# Fitting a minibinder to a bacterial NinB family protein

A tryptophan on a strand of the target, a bacterial NinB family protein, offers a broad aromatic surface to an 80-residue minibinder. All structures and binding outcomes here come from computation rather than measurement.

Target sequence: MKRLFQMRHDNPQRLVIADRAIAELLERVGAGQDTEIEIREPRRTLDANACMWATLGDIAKQLDWPHTDAGGKIVIGKMPADSWKAVLTAAFEQQVRQAQGLDGGMVMLGARTSQYSRRKMGEFIEFVHAEGSERGVQWSAKAEEELATWAPVRRAA

Starting binder: MTKEEVNKEAEKLIKLTKKMQKEFGEKEKKYLKIIKENKDGDPRKFRRAERKLRDLSSFQSGFNAFFFKSGTELVKKYEQ

Modelled complex:
């Protein structure tokens, strides 16, 4: 399994990331796994939209949901990433309102993520990733790579 | 529950969801139009439409939570 540790020169936690990378390497070698390490420039940074679609793509391939299929039949089965975006934005928006105790603002199924701030988009992507993980999604290397390149400095819990 | 019974419940859920989302969209358009027409007009109509839109948003939020929970439960039952 390929692991990615990204170290930005201005990340105040860059030494913590380096320690984790070294610990993972030594753990693998200690377990008898011959391991190769690659040091290179980061791949081209992808925008948050690309990260979102990679995450939704993995969900669309692996999770079932009740929906209307292309033939007009209502099924429980795989549905396109666009349909998952609509379901998950609606769930995310409701969760944000409850957590903030707000009673206002119009929430429509399929809220437009193009109007999200960078912060709100990040929170949405984390929500999608958490929901998929709880439901047993196995994240592709593309989805994990996109999340790692997008992720900001680690937030306090 | 049998898979046939779960599928019938999914049909009910999806048909209800389509109906509710259509009604939400129609009411949202209605209230937004009244707000726009009365921004510099009748303040009582403006405020009433704002209250109606707020009430609609609260209802929609509750429905979205219901849909997400119901869909999750149906998938679990279907996989049993």

That tryptophan is W65. The binder's helix 2 lies across it and the target's helical residues V87 to R97, while helix 1 covers target strand residues P66 to T68, I74 and I76. Both helices reach the target loop around M106. Each mutant is made from, and compared with, the best design so far, called the incumbent. Initially this is the starting binder.

## 1. L56→I and F68→Y

On helix 2, L56 touches target M106, and F68 sits among target W65, V87, L88, A91 and E131. What follows from mutating both is no net effect on predicted binding, so the incumbent stays. Y68 keeps those neighbours and hydrogen-bonds to target E131 and R135, while I56 loses steady contact. Gain and loss may cancel.

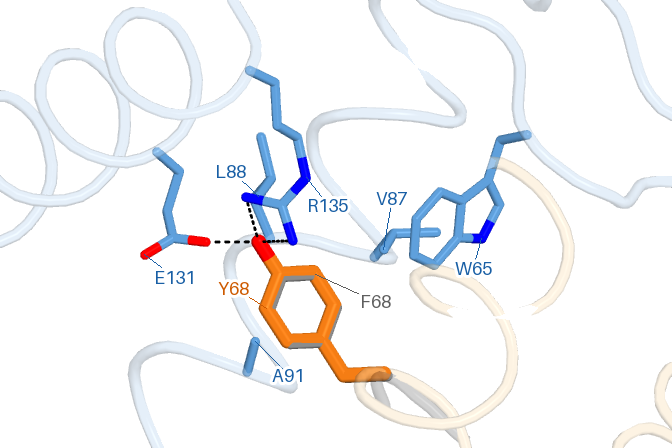
Binder F68→Y, with the old side chain gray, the new one orange, and target W65, V87, L88, A91, E131 and R135 blue. In every panel, a dashed line is a polar contact in that particular model; only those that persist from model to model count as bonds in the text.

## 2. N64→G and F67→M

Midway along helix 2, N64 rests on target A90, and F67 on target W65 and V87. Predicted affinity turns out far lower. Neither replacement holds a steady contact, and binder K15 and T72 slip off target I74 and W65 respectively. Lost packing and glycine's flexibility could both contribute.

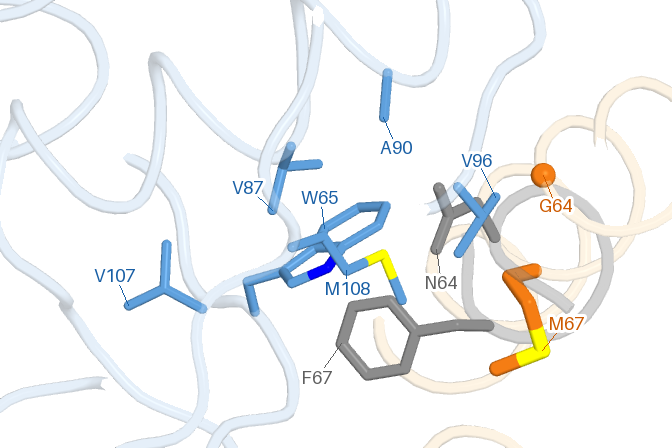
Binder F67→M and N64→G with target W65, V87 and A90.

## 3. G71→A

G71 on helix 2 only grazes target W65 and P66. With alanine here, the complex is expected to be less stable. The added methyl group meets both residues, but binder F67 loses target V87, so a new contact need not be a net gain.

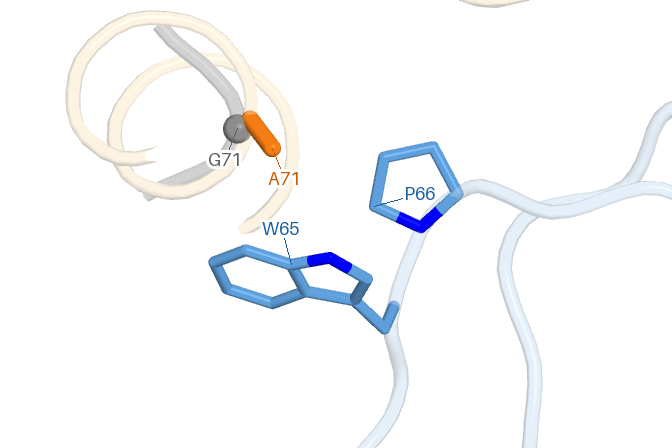
Binder G71→A with target W65 and P66.

## 4. E28→Q

E28 on helix 1 lies against target M106. The mutant is predicted to bind about as tightly as the incumbent, which stays. Q28 shifts to target M108 and L109, and binder F24 and Q60 also reach L109. The charge therefore seems dispensable.

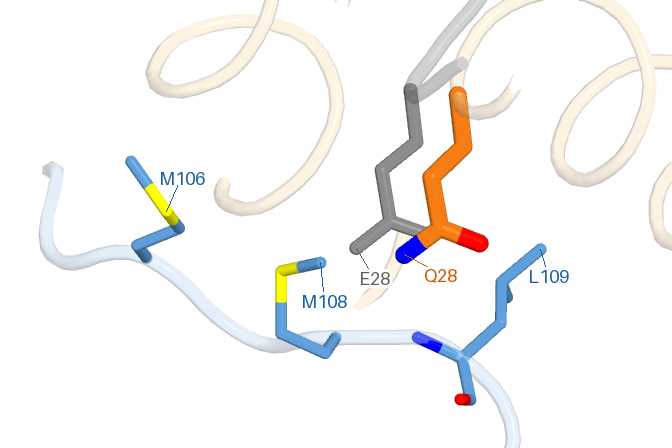
Binder E28→Q with target M106, M108 and L109.

## 5. Q21→L and Q60→N

Q21 on helix 1 touches target L109. Q60 on helix 2 touches target V107 and M108 and hydrogen-bonds to the V107 backbone. The computed result is no net change in binding. N60 keeps that bond and meets target M106, while L21 covers target M108 and L109. The shorter amide apparently suffices in this pairing.

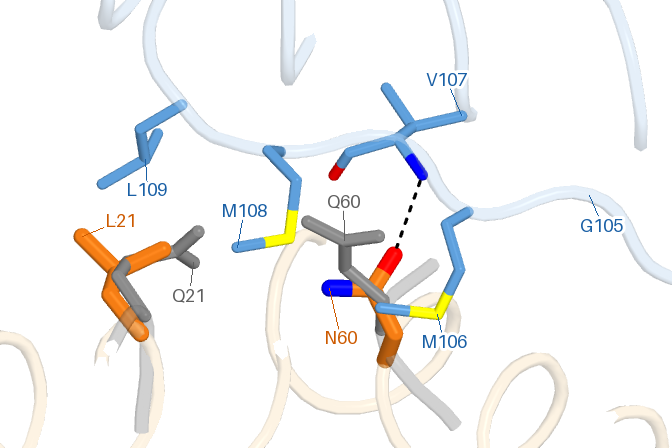
Binder Q60→N and Q21→L with target G105 to L109.

## 6. L13→I

L13 on helix 1 makes only glancing contact with target P66. Modelled affinity following the mutation is lower. I13 has no steady partner, binder K15 loses target I74, and binder F67 loses target W65 and V87. Leucine may help position these other interface residues.

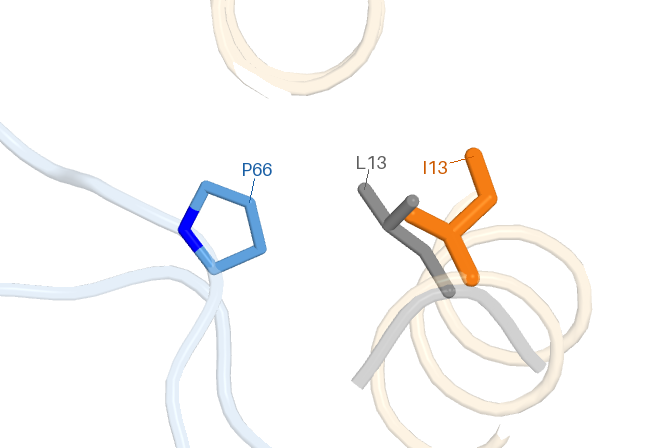
Binder L13→I with target P66.

## 7. Q60→W and T72→Q

On helix 2, Q60 bonds to the target's V107 backbone, while T72 touches target W65 and hydrogen-bonds to target R135. If the binder acquires both mutations, the complex is predicted to be far less stable. No reliable binding arrangement emerges, leaving no contacts to read. Tryptophan's bulk or the loss of threonine's fit could be responsible.

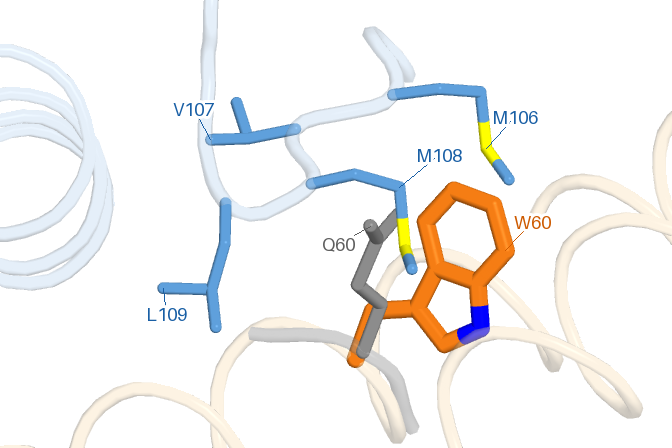
Binder Q60→W with target M106 to L109.

## 8. L13→M

Binder L13, at the fringe of target P66, now becomes flexible methionine. This mutant is expected to bind less tightly than the incumbent. M13 makes no steady contact, and the same K15 and F67 contacts vanish as with isoleucine, although binder Q60 gains target L109. Leucine's shape seems to matter beyond its hydrophobicity.

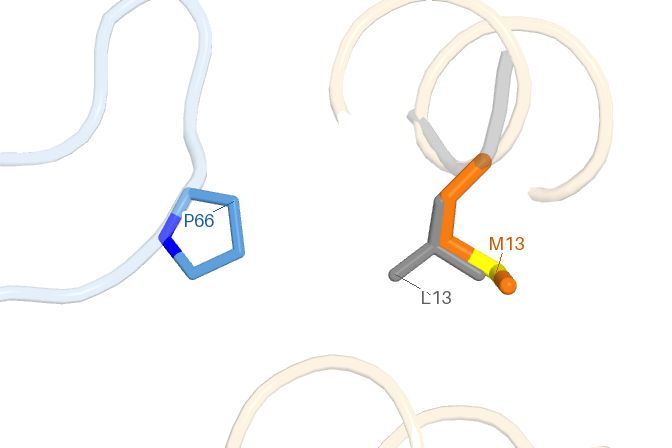
Binder L13→M with target P66.

## 9. A65→T and L74→Y

On helix 2, A65 sits against target Q94, and L74 brushes target I76. What follows is a large impairment of predicted binding. Both replacements only graze those partners, and binder S61 gains a hydrogen bond to Q94. Added bulk may be awkward, but the contacts do not explain the drop.

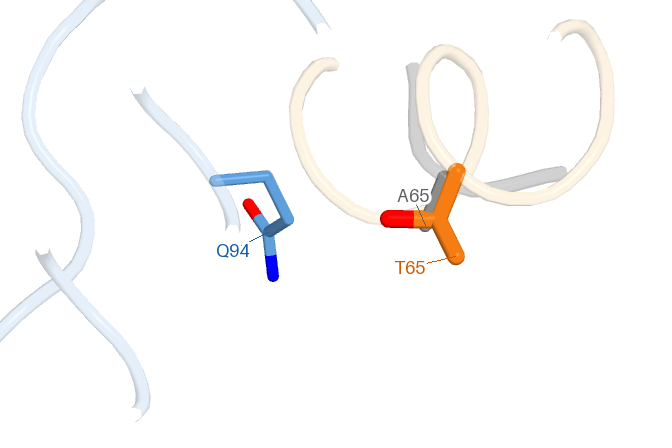
Binder A65→T with target Q94.

## 10. F24→Y and S58→T

F24 on helix 1 leans on target M108, and S58 on helix 2 skims target R97. Computed affinity turns out essentially unchanged. Neither new residue holds a steady contact, while binder R54 gains target G104. The original contacts are probably minor or replaceable.

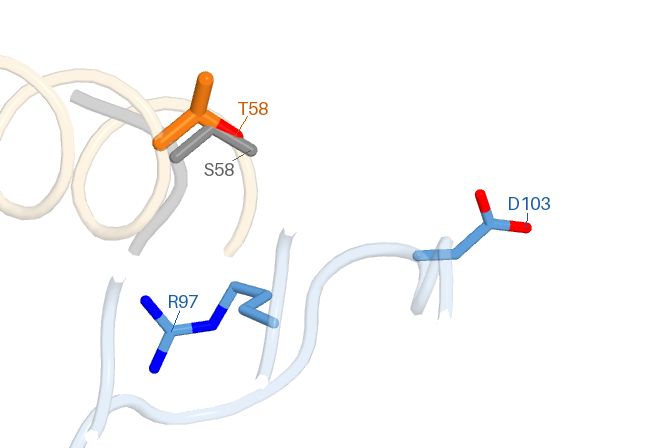
Binder S58→T with target R97 and D103.

## 11. Y78→F

Near the end of helix 2, Y78 covers target I76. Without its hydroxyl, the modelled complex is about as stable as before. F78 still covers I76, suggesting that the ring supplies the contact.

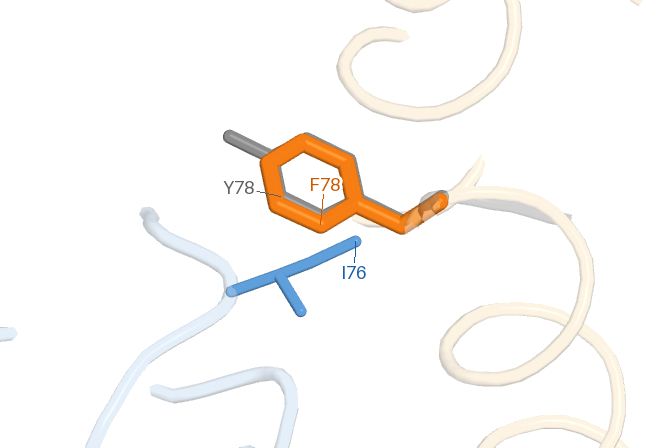
Binder Y78→F with target I76.

## 12. A10→E

A10 on helix 1 tucks against target I76. The mutant is predicted to bind far less tightly than the incumbent and cannot be placed on the target with confidence. A long, charged side chain probably fits poorly where a methyl group meets a hydrophobic surface.

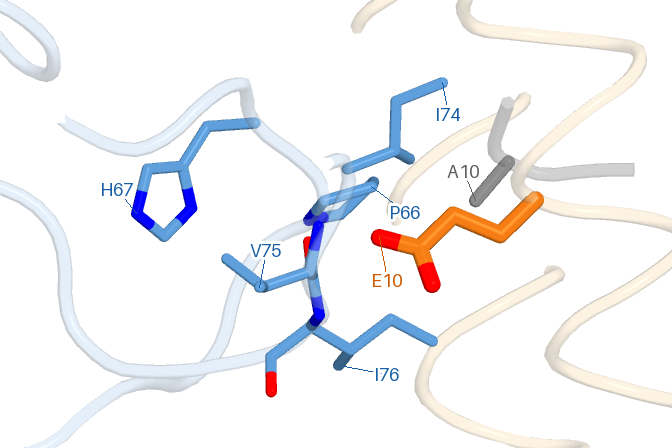
Binder A10→E with target P66, H67 and I74 to I76.

## 13. A65→G

This mutation removes the methyl group that binder A65 presents to target Q94. Predicted binding is enhanced, and the mutant becomes the incumbent. G65 hardly touches Q94. Glycine usually destabilizes helices, but here less bulk may let helix 2 settle more comfortably against the target.

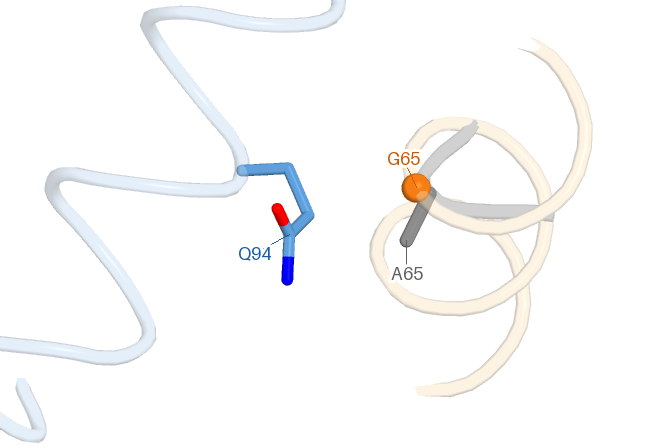
Binder A65→G with target Q94.

## 14. E28→D and N64→E

In the new incumbent, E28 grazes target V107 and M108, and N64 rests on target A90. Predicted affinity turns out lower. D28 brushes target M106, E64 keeps A90 and adds target L109, and binder S57 loses target V107. A charge beside nonpolar residues may be costly, though neither mutation is tested alone.

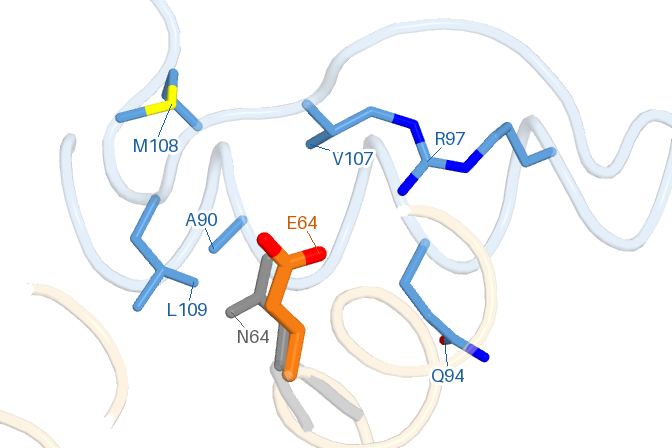
Binder N64→E with target A90, Q94, R97 and V107 to L109.

## 15. S58→G

The incumbent's S58 hydrogen-bonds to target R97. With glycine there, the complex is expected to be about as stable, so serine stays. G58 only skims R97. The lost bond may be worth little because water can replace it.

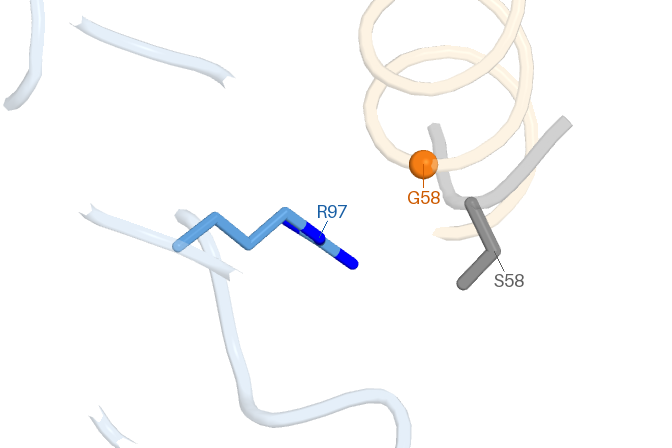
Binder S58→G with target R97.

## 16. N7→Q and E79→H

N7, early in helix 1, brushes target I76, while E79, ending helix 2, sits near the like charge of target D64. The double mutant is predicted to bind more tightly and becomes the incumbent, retaining G65. Q7 hydrogen-bonds to the target's I74 backbone, and H79 to D64. Longer reach and relief of repulsion are both plausible causes, and their shares cannot be separated.

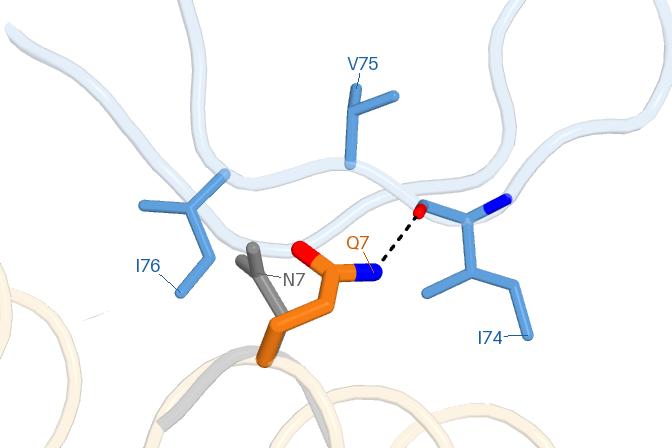
Binder N7→Q with target I74, V75 and I76.

## 17. G71→A

Binder G71 still grazes target W65 and P66 when alanine is tried in this incumbent. There is no net effect on predicted binding, and glycine stays. As in mutant 3, A71 meets both residues while binder F67 loses target V87. The cost of that trade apparently depends on the surrounding sequence.

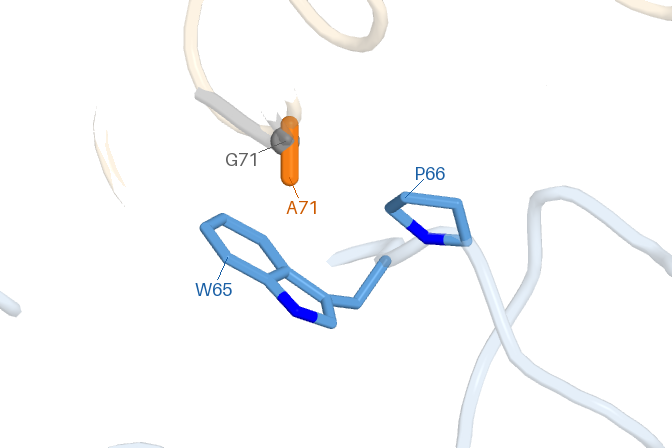
Binder G71→A with target W65 and P66.

## 18. G65→D and F68→I

Binder G65 lies just within reach of target Q94, and F68 fills the patch formed by target W65, V87, L88, A91 and E131. Computed affinity following these mutations is lower. D65 only grazes Q94, and I68 retains just A91. Losing the ring is a likely cause, though aspartate may contribute.

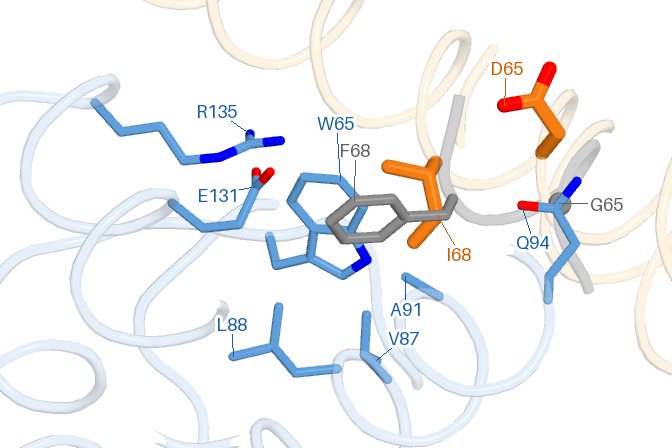
Binder F68→I and G65→D with target W65, V87, L88, A91, Q94 and E131.

## 19. I14→V

I14 on helix 1 nestles against target P66, H67 and I74. With valine, the modelled complex is about as stable, and the incumbent stays. V14 keeps the same partners, so the extra carbon appears unnecessary.

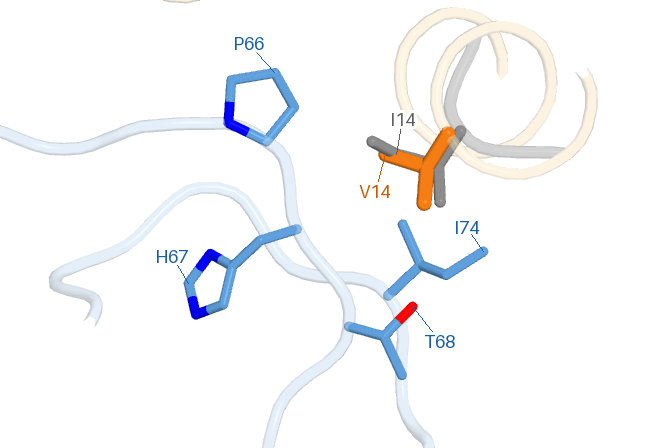
Binder I14→V with target P66, H67, T68 and I74.

## What this target wants from a binder

The best design carries N7→Q, A65→G and E79→H. It is predicted to bind better than the starting binder, with a confidently modelled interface.

Final binder: MTKEEVQKEAEKLIKLTKKMQKEFGEKEKKYLKIIKENKDGDPRKFRRAERKLRDLSSFQSGFNGFFFKSGTELVKKYHQ

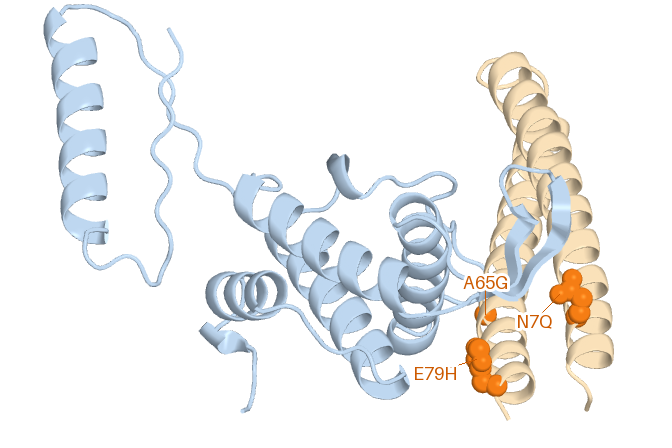
The final complex, with the target pale blue, the binder pale orange, and side chains that differ from the start as orange spheres.

The predictions favor aromatic residues at binder positions 67 and 68, over target W65 and the hydrophobic patch around V87. They are flanked by binder N64 on target A90 and binder T72 bonding to target R135. Along the target's strands, the favored binder has a small residue at 10, a branched hydrophobic one at 14 and a ring at 78, with leucine at 13 apparently in support.

Glycine is favored at binder position 65, opposite target Q94. Binder Q7 and H79 are favored as a pair, adding hydrogen bonds and removing a negative charge beside target D64. Positions facing the target's M106 loop tolerate several modest changes without predicted gain.

The predictions argue against glutamate at binder position 10 and against isoleucine or methionine at 13, while alanine at 71 brings no benefit. Less certainly, because the evidence comes from double mutants, they also disfavor losing the ring at 67 or 68, replacing N64, and adding bulk at 60 and 72 or at 65 and 74.